# Shaping a nanobody against a HIT family protein

How can a binder cover a surface that is greasy and charged at once? On this HIT family protein from Gammaproteobacteria, tryptophan, phenylalanine and leucine side chains share a site with glutamate, aspartate and arginine. Burying the nonpolar groups is generally favorable, but polar groups stripped of water need new partners. All structures and binding effects described here are inferred by computation, and none has been observed experimentally.

Target sequence: MYNHEPKNYSCPFCRMSQNGISQENDIVYEADNVFACISLDHHENSGPTFLVVPKLHVENIYDITDELLSEVMKVAKSIAIQARELWDTDGITIWQHNEPSGSQDVWHLHVHVKCRFAGDNLYASKNIKTEDALRNSWARELRTHLSLSQEI

Starting nanobody (VHH) sequence: QVQLQESGGGSVQPGGSLTLSCAASGYTFSNYSMGWFRQAPGKENEGVAAITPFGGRTTYADSVKGRFTISRDNAKDTVYLRMNSLKPEDTAIYYCASGGMVILQAENVAYWGQGTQVTVSS

Co-folded model of the target and the binder:
């Protein structure tokens, strides 16, 4: 196992996973092995970013099993399709970071699903903290939409 | 603290025009959708028009489509509702709203204004 996490790491995603969707306002989807939440940040002029996370504590793409990675990516695909439908996005960007030089800063694998709008200039824009009220509204919108689409 | 302050309401005859303004402060206006709701006496609150922060998408209730135009000026932190061809059934208190992308569902509104009265009568 090749890890960068410090000894006695307090993993924020493990904490969220234990609390679950009923107690975490940022969680928008929960299944047996995978959950999804809204990111605390968004890129200036872009829409929200969602994070798809395996419940098992796995730091990076090197250590995750193929089976669990497939479950994570299927959820990421579903969120991309539903966010595109819900908000009429102009595009979706998916990325995943490994190790410090790969821009990883939380030592638990998470796949980013980023909502894009024409002209948002993602790769040159600042990543800024999303105001709590706005983050709560975006999360509620997607959570509700995901719930209704599963019933239909 | 977030404030949404409506202005431009008043009385007008049928077929007339009014423009409502809503000045926002205390938050990052450019990141939020802005919308207008209205409540006529004895009626439920109704979403009227919305404009998104990204891509400039607009949505209108069927009852006002073609007559009302929403716009925003991010440099002034202000949203507008231009109302043309006004009818007596447009009489209501109009509320400015700020929130997420699907703002014309009231549960998605983060911040409300105080309201401004529009009266359309002869």
């Amino acid at each position: 196992m090749y890890n960068h996490e410090p000894k006695n790491y307090s993993c924020p995603f493990c904490r969220m996973s234990q609390n679950g969707i009923s107690q975490e306002n940022d969680i928008v989807y929960e299944a047996d092995n995978v959950f999804a939440c809204i990111s605390l940040d968004h890129h200036e002029n872009s829409g929200p970013t969602f994070l798809v996370v395996p419940k098992l504590h796995v730091e990076n793409i090197y250590d995750i099993t193929d089976e669990l990675l497939s479950e994570v990516m299927k959820v990421a695909k579903s969120i991309a399709i539903q966010a595109r439908e819900l908000w009429d996005t102009d595009g979706i960007t998916i990325w995943q970071h490994n190790e410090p030089s790969g821009s990883q800063d939380v030592w638990h694998l998470h796949v980013h699903v980023k909502c894009r709008f024409a002209g948002d200039n993602l790769y040159a824009s600042k990543n800024i903290k999303t105001e709590d009220a706005l983050r709560n509204s975006w999360a509620r919108e997607l959570r509700t939409h995901l719930s209704l689409s599963q019933e239909i | 603290q977030v404030q949404l302050q409506e202005s431009g309401g008043g009385s007008v005859q049928p077929g007339g025009s009014l423009t409502l303004s809503c000045a926002a402060s205390g938050y990052t206006f450019s990141n939020y959708s802005m919308g207008w709701f209205r409540q006529a006496p004895g009626k439920e609150n109704e979403g009227v028009a919305a404009i998104t922060p990204f891509g400039g998408r607009t949505t209108y209730a069927d009852s006002v489509k073609g007559r009302f135009t929403i716009s925003r000026d991010n440099a002034k932190d202000t949203v507008y509702l231009r109302m043309n061809s006004l009818k007596p059934e447009d009489t209501a208190i109009y509320y400015c709203a700020s929130g997420g992308m699907v703002i014309l569902q009231a549960e998605n509104v983060a911040y409300w204004g105080q309201g401004t009265q529009v009266t359309v009568s002869s």

Residues are numbered sequentially along each chain, without an antibody numbering scheme.

At the start, the binder's CDR1 hydrogen-bonds to target E131 through T28 and Y32. CDR2 meets the target's loops through F54 and R57, while CDR3 lies against the helices bearing target W87, W138 and E141. Each mutant is made from, and compared with, the best design so far, called the working design.

## M101R

Does M101R make the binder hold the target better? No, predicted binding is far worse, and the change is dropped.

In CDR3, M101 rests against target W87, F117 and W138, and its backbone hydrogen-bonds to target E141. The arginine mutant has no reliable pose, so its contacts are unknown. Burying a charge among those aromatic rings is probably costly.

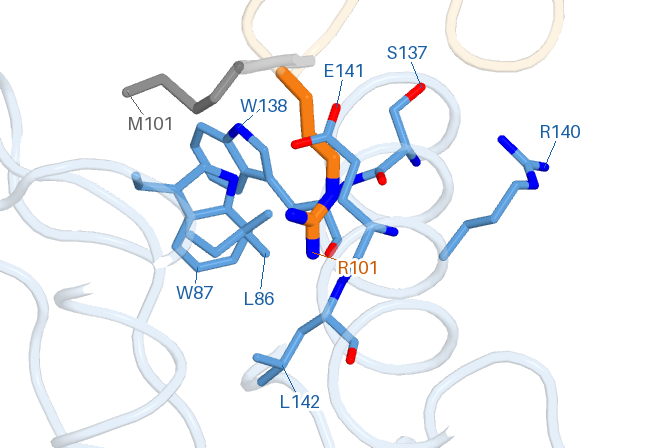
M101R laid onto the earlier pose near target W87, W138 and E141, with the old side chain gray, the new one orange and target residues blue. Dashes in these pictures mark polar contacts in a single prediction; the text counts only contacts that most of the models share.

## N108R

Can N108R be regarded as beneficial for engaging the target? No, it is predicted to be detrimental.

CDR3 residue N108 lies against target E141. Arginine might seem a natural partner for that glutamate, but it only grazes E141 and T144. Binder V102 also loses target L86, and binder Y111 loses target A133, suggesting that the long side chain unsettles the loop. N108 stays.

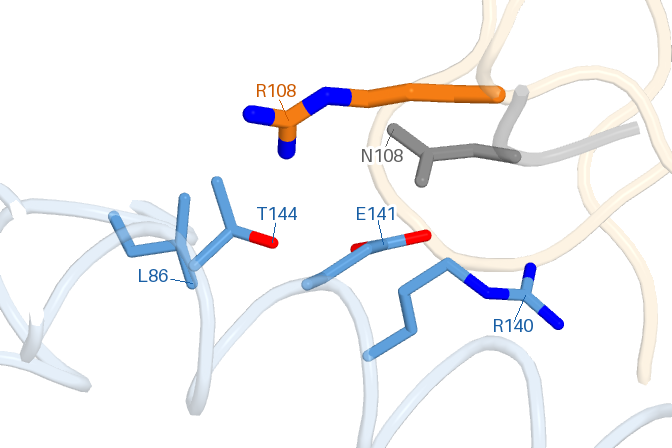
N108R with target L86, R140, E141 and T144.

## G99K+N108P

Is the effect of G99K+N108P on affinity positive, negative or null? Strongly negative, in the prediction.

G99, in CDR3, just brushes target L134, while N108 contacts target E141. The mutant cannot be placed with confidence. Lysine may crowd the space that glycine leaves, or proline may distort the loop, but their effects cannot be separated. Neither is kept.

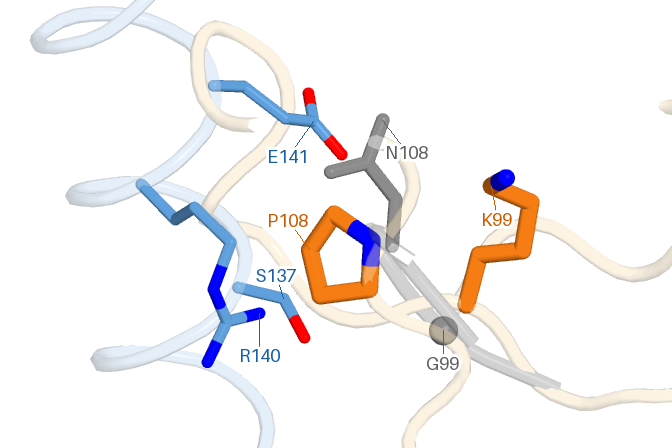
G99K+N108P laid onto the earlier pose, with target S137, R140 and E141.

## F54L+G99T

Is F54L+G99T neutral for binding? No, it is computed to be highly detrimental.

The F54 ring in CDR2 covers target N45, S46, G47, F117 and W138, and G99 skims target L134. No dependable pose emerges for the mutant. Leucine gives up a flat aromatic face, while threonine adds a branched side chain where there was none. Either could be responsible, and both are discarded.

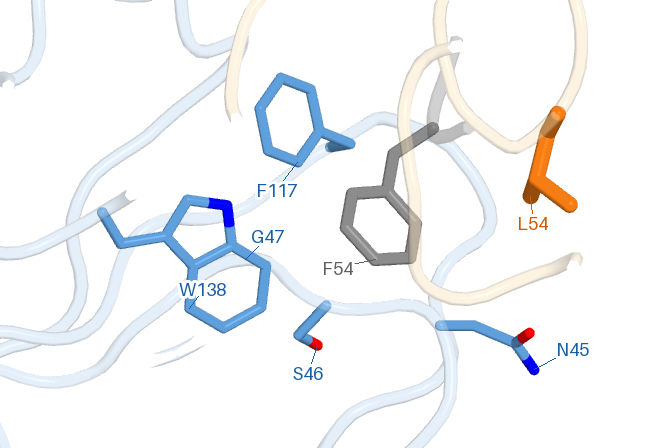
F54L from F54L+G99T, laid onto the earlier pose with target N45, S46, G47, F117 and W138.

## V102N

Does V102N improve binding? Yes, predicted binding goes up, and this mutant becomes the working design.

V102, in CDR3, leans against target L86 and E141. Asparagine keeps the backbone hydrogen bond to E141 and trades those packing contacts for a hydrogen bond to the backbone of L86. That bond plausibly explains the gain: even a hydrophobic target residue offers a polar partner in its main chain.

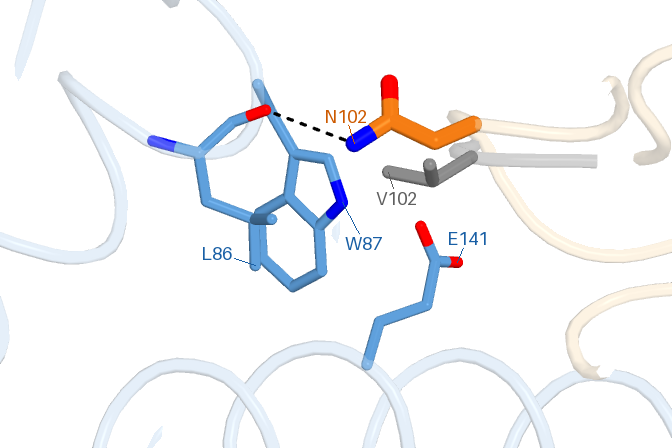
V102N with target L86, W87 and E141.

## M101I+E107V

Can M101I+E107V be considered helpful for engagement? Yes, it is predicted to help, and both changes join V102N in the working design.

I101 touches target P48, W87, F117 and W138 and keeps the backbone bond to target E141, just as M101 does in the V102N design. Further along CDR3, V107 preserves the backbone bond from E107 to target R140. Binder N108 loses a backbone bond it had formed to target S137.

These contacts do not explain the gain. Isoleucine is less flexible than methionine, and valine removes a negative charge near target E141, but neither change can be credited alone.

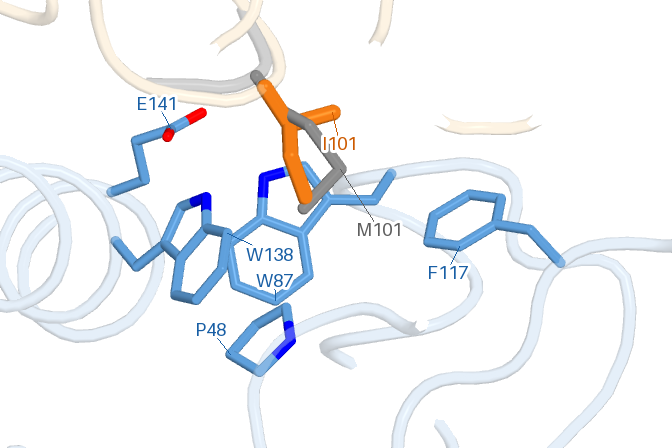
M101I from M101I+E107V, with target P48, W87, F117, W138 and E141.

## R57Y

Is the effect of R57Y on affinity positive, negative or null? The computed effect is sharply negative, so R57 remains.

This CDR2 arginine hydrogen-bonds to the backbone of target D88, forms a salt bridge with target D90 and lies against target F117. With tyrosine, the binder's position becomes uncertain. A rigid, neutral ring is probably a poor substitute for a flexible, positive side chain beside this acidic loop.

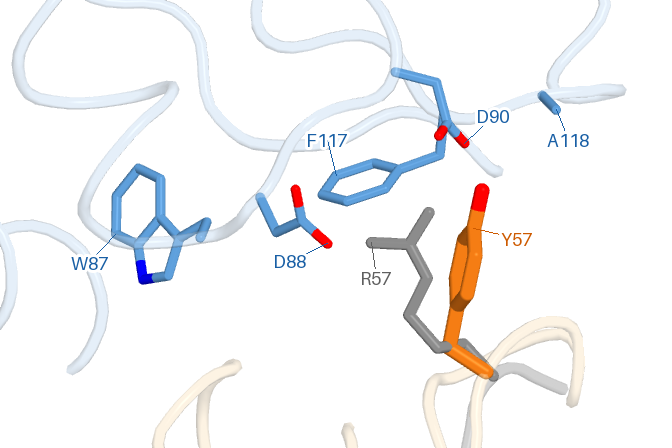
R57Y laid onto the earlier pose, with target W87, D88, D90 and F117.

## N108S

Is N108S a neutral change? No, it is predicted to be beneficial and enters the working design.

N108 simply rests against target E141. Serine retains that contact, adds a hydrogen bond to E141 and restores the backbone bond to target S137. Binder V107 now touches E141 too, and the backbone of binder V109 bonds to target R140. A small hydroxyl side chain appears to let CDR3 settle closer to the helix.

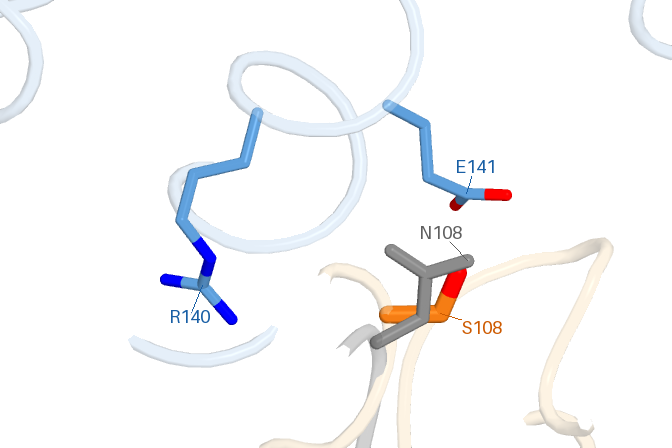
N108S with target R140 and E141.

## A110Q

Does A110Q strengthen binding? No, the mutant is expected to bind worse and is set aside.

A110, in CDR3, makes only glancing contact with target A133 and S137. Glutamine presses against A133 and hydrogen-bonds to its backbone and to S137, while binder Y32 gains a bond to the backbone of target L134. However, binder V107 loses target E141, and binder V109 loses its bond to target R140. The new bonds seem not to repay this disturbance of the loop.

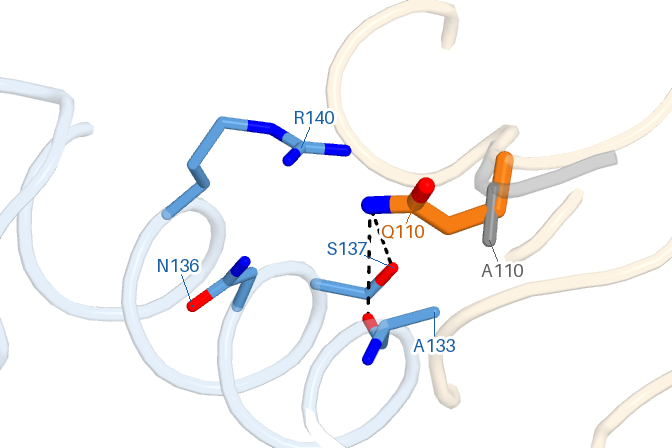
A110Q with target A133, N136, S137 and R140.

## F54W+G99R

Can F54W+G99R be regarded as beneficial? No, it is predicted to be very damaging, and neither change is retained.

In the working design, F54 covers target N45, S46, G47 and F117, and G99 lightly touches target L134 and S137. The mutant yields no trustworthy pose. Both replacements add bulk, so crowding at either position is plausible.

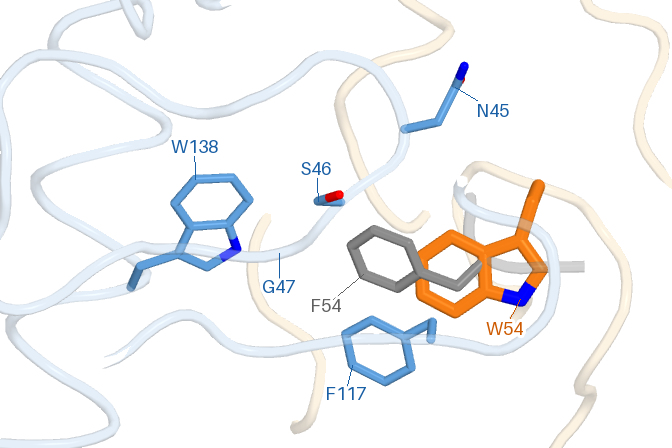
F54W from F54W+G99R, laid onto the earlier pose with target N45, S46, G47, F117 and W138.

## F54I+R57V

Is the effect of F54I+R57V on affinity positive, negative or null? It is modelled as negative, and the pair is rejected.

Of the target residues that F54 covers, isoleucine reaches only N45. Valine makes no lasting contact, giving up the R57 bond to target D88 and its contact with target F117. Binder A110 settles against target A133, but this apparently cannot offset the loosening of CDR2.

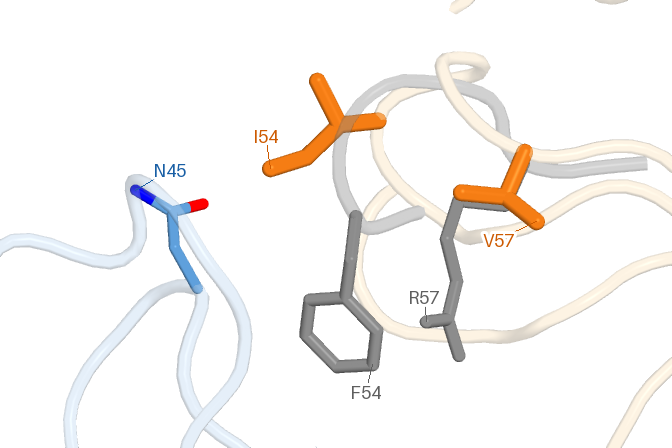
F54I+R57V with target N45, the old binder laid onto the new pose.

## F54R

Is F54R neutral for binding? No, it lowers predicted affinity, so phenylalanine stays.

Arginine touches target N45 but loses S46, G47 and F117, while binder A110 again gains target A133. With R57 intact, this mutant shows that position 54 matters by itself. A long, charged chain seems unable to cover the patch as the ring does.

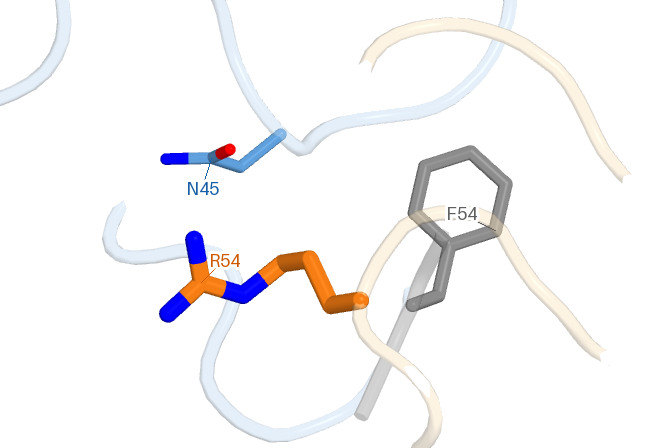
F54R with target N45, the old binder laid onto the new pose.

## F54G

Does F54G give tighter binding? No, predicted binding weakens, and the working design stands.

Glycine keeps none of the ring's contacts. Binder V107 also loses target E141, although binder A110 gains target A133. The binder still finds a pose with no side chain at 54, which casts suspicion on the G99 changes in F54L+G99T and F54W+G99R without proving them responsible.

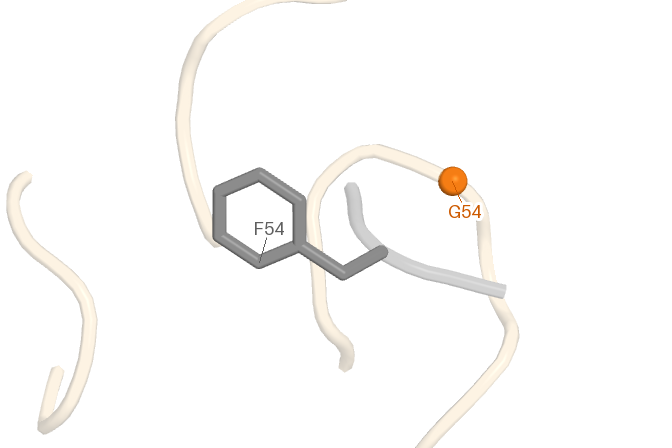
F54G, with the old binder laid onto the new pose and no target residue close enough to be drawn.

## F54Y

Can F54Y be considered beneficial for engagement? No, it is predicted to be about inconsequential, so F54 is retained.

Tyrosine covers the same target residues as phenylalanine, N45, S46, G47 and F117, and binder A110 gains target A133. The added hydroxyl forms no hydrogen bond to the target. The six-membered ring that both share appears to be what counts.

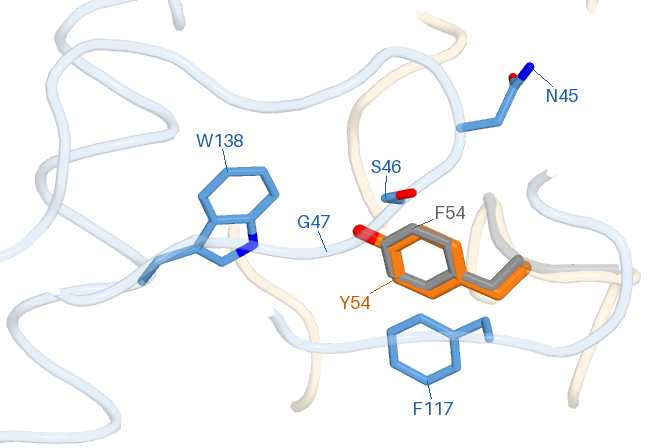
F54Y with target N45, S46, G47, F117 and W138.

## V107A+S108T

Is the effect of V107A+S108T on affinity positive, negative or null? Negative, as computed, and the pair is left out.

Alanine keeps the backbone bond to target R140 but loses valine's packing against R140 and E141. Threonine still touches E141 and bonds through its backbone to target S137, yet lacks serine's hydrogen bond to E141. Binder V109 also loses its bond to R140. Reduced packing, a poorly placed hydroxyl or both may be to blame.

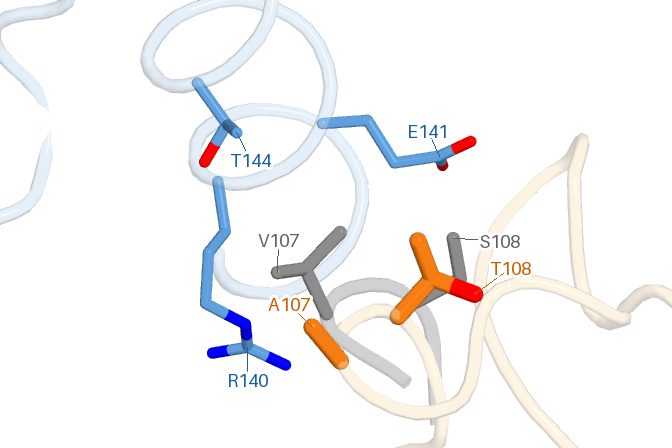
V107A+S108T with target R140, E141 and T144.

## What this target wants from a binder

The best design overall carries M101I+V102N+E107V+N108S, all in CDR3. It is predicted to bind far better than the starting nanobody, and its interface is modelled with confidence.

Final sequence: QVQLQESGGGSVQPGGSLTLSCAASGYTFSNYSMGWFRQAPGKENEGVAAITPFGGRTTYADSVKGRFTISRDNAKDTVYLRMNSLKPEDTAIYYCASGGINILQAVSVAYWGQGTQVTVSS

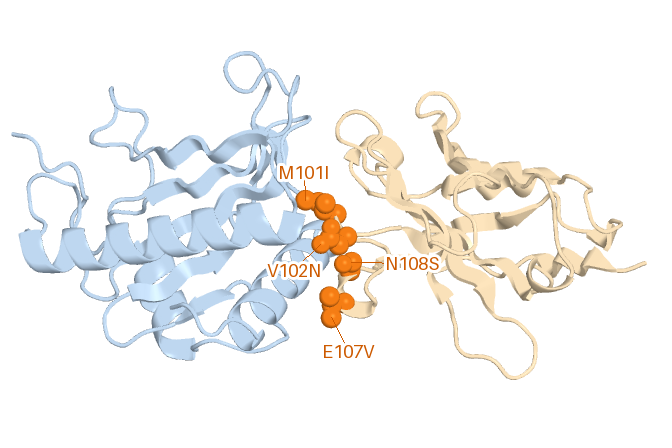
The final complex, with the target pale blue, the binder pale orange and side chains that differ from the start shown as orange spheres.

In CDR3, the predictions favor a hydrophobic side chain at 101 against target W87, F117 and W138, and asparagine at 102 to reach the backbone of target L86. Along the helix bearing target S137, R140 and E141, they favor valine at 107 and serine at 108, which accompany a run of hydrogen bonds from the binder's backbone. The support for I101 and V107 comes from their joint introduction.

In CDR2, they favor phenylalanine or tyrosine at 54, over target N45 to G47 and F117, and arginine at 57 beside target D88. Binder T28 and Y32 bond to target E131, and Y111 touches target A133, but these positions are untested.

The predictions argue against arginine at 54, 101 or 108, tyrosine at 57, loss of the ring at 54, and glutamine at 110. Glycine is the cautious choice at 99, although it is only ever replaced alongside another change. Above all, they favor side chains that leave CDR3 seated against the helix, since extra hydrogen bonds can accompany weaker predicted binding when neighboring contacts are lost.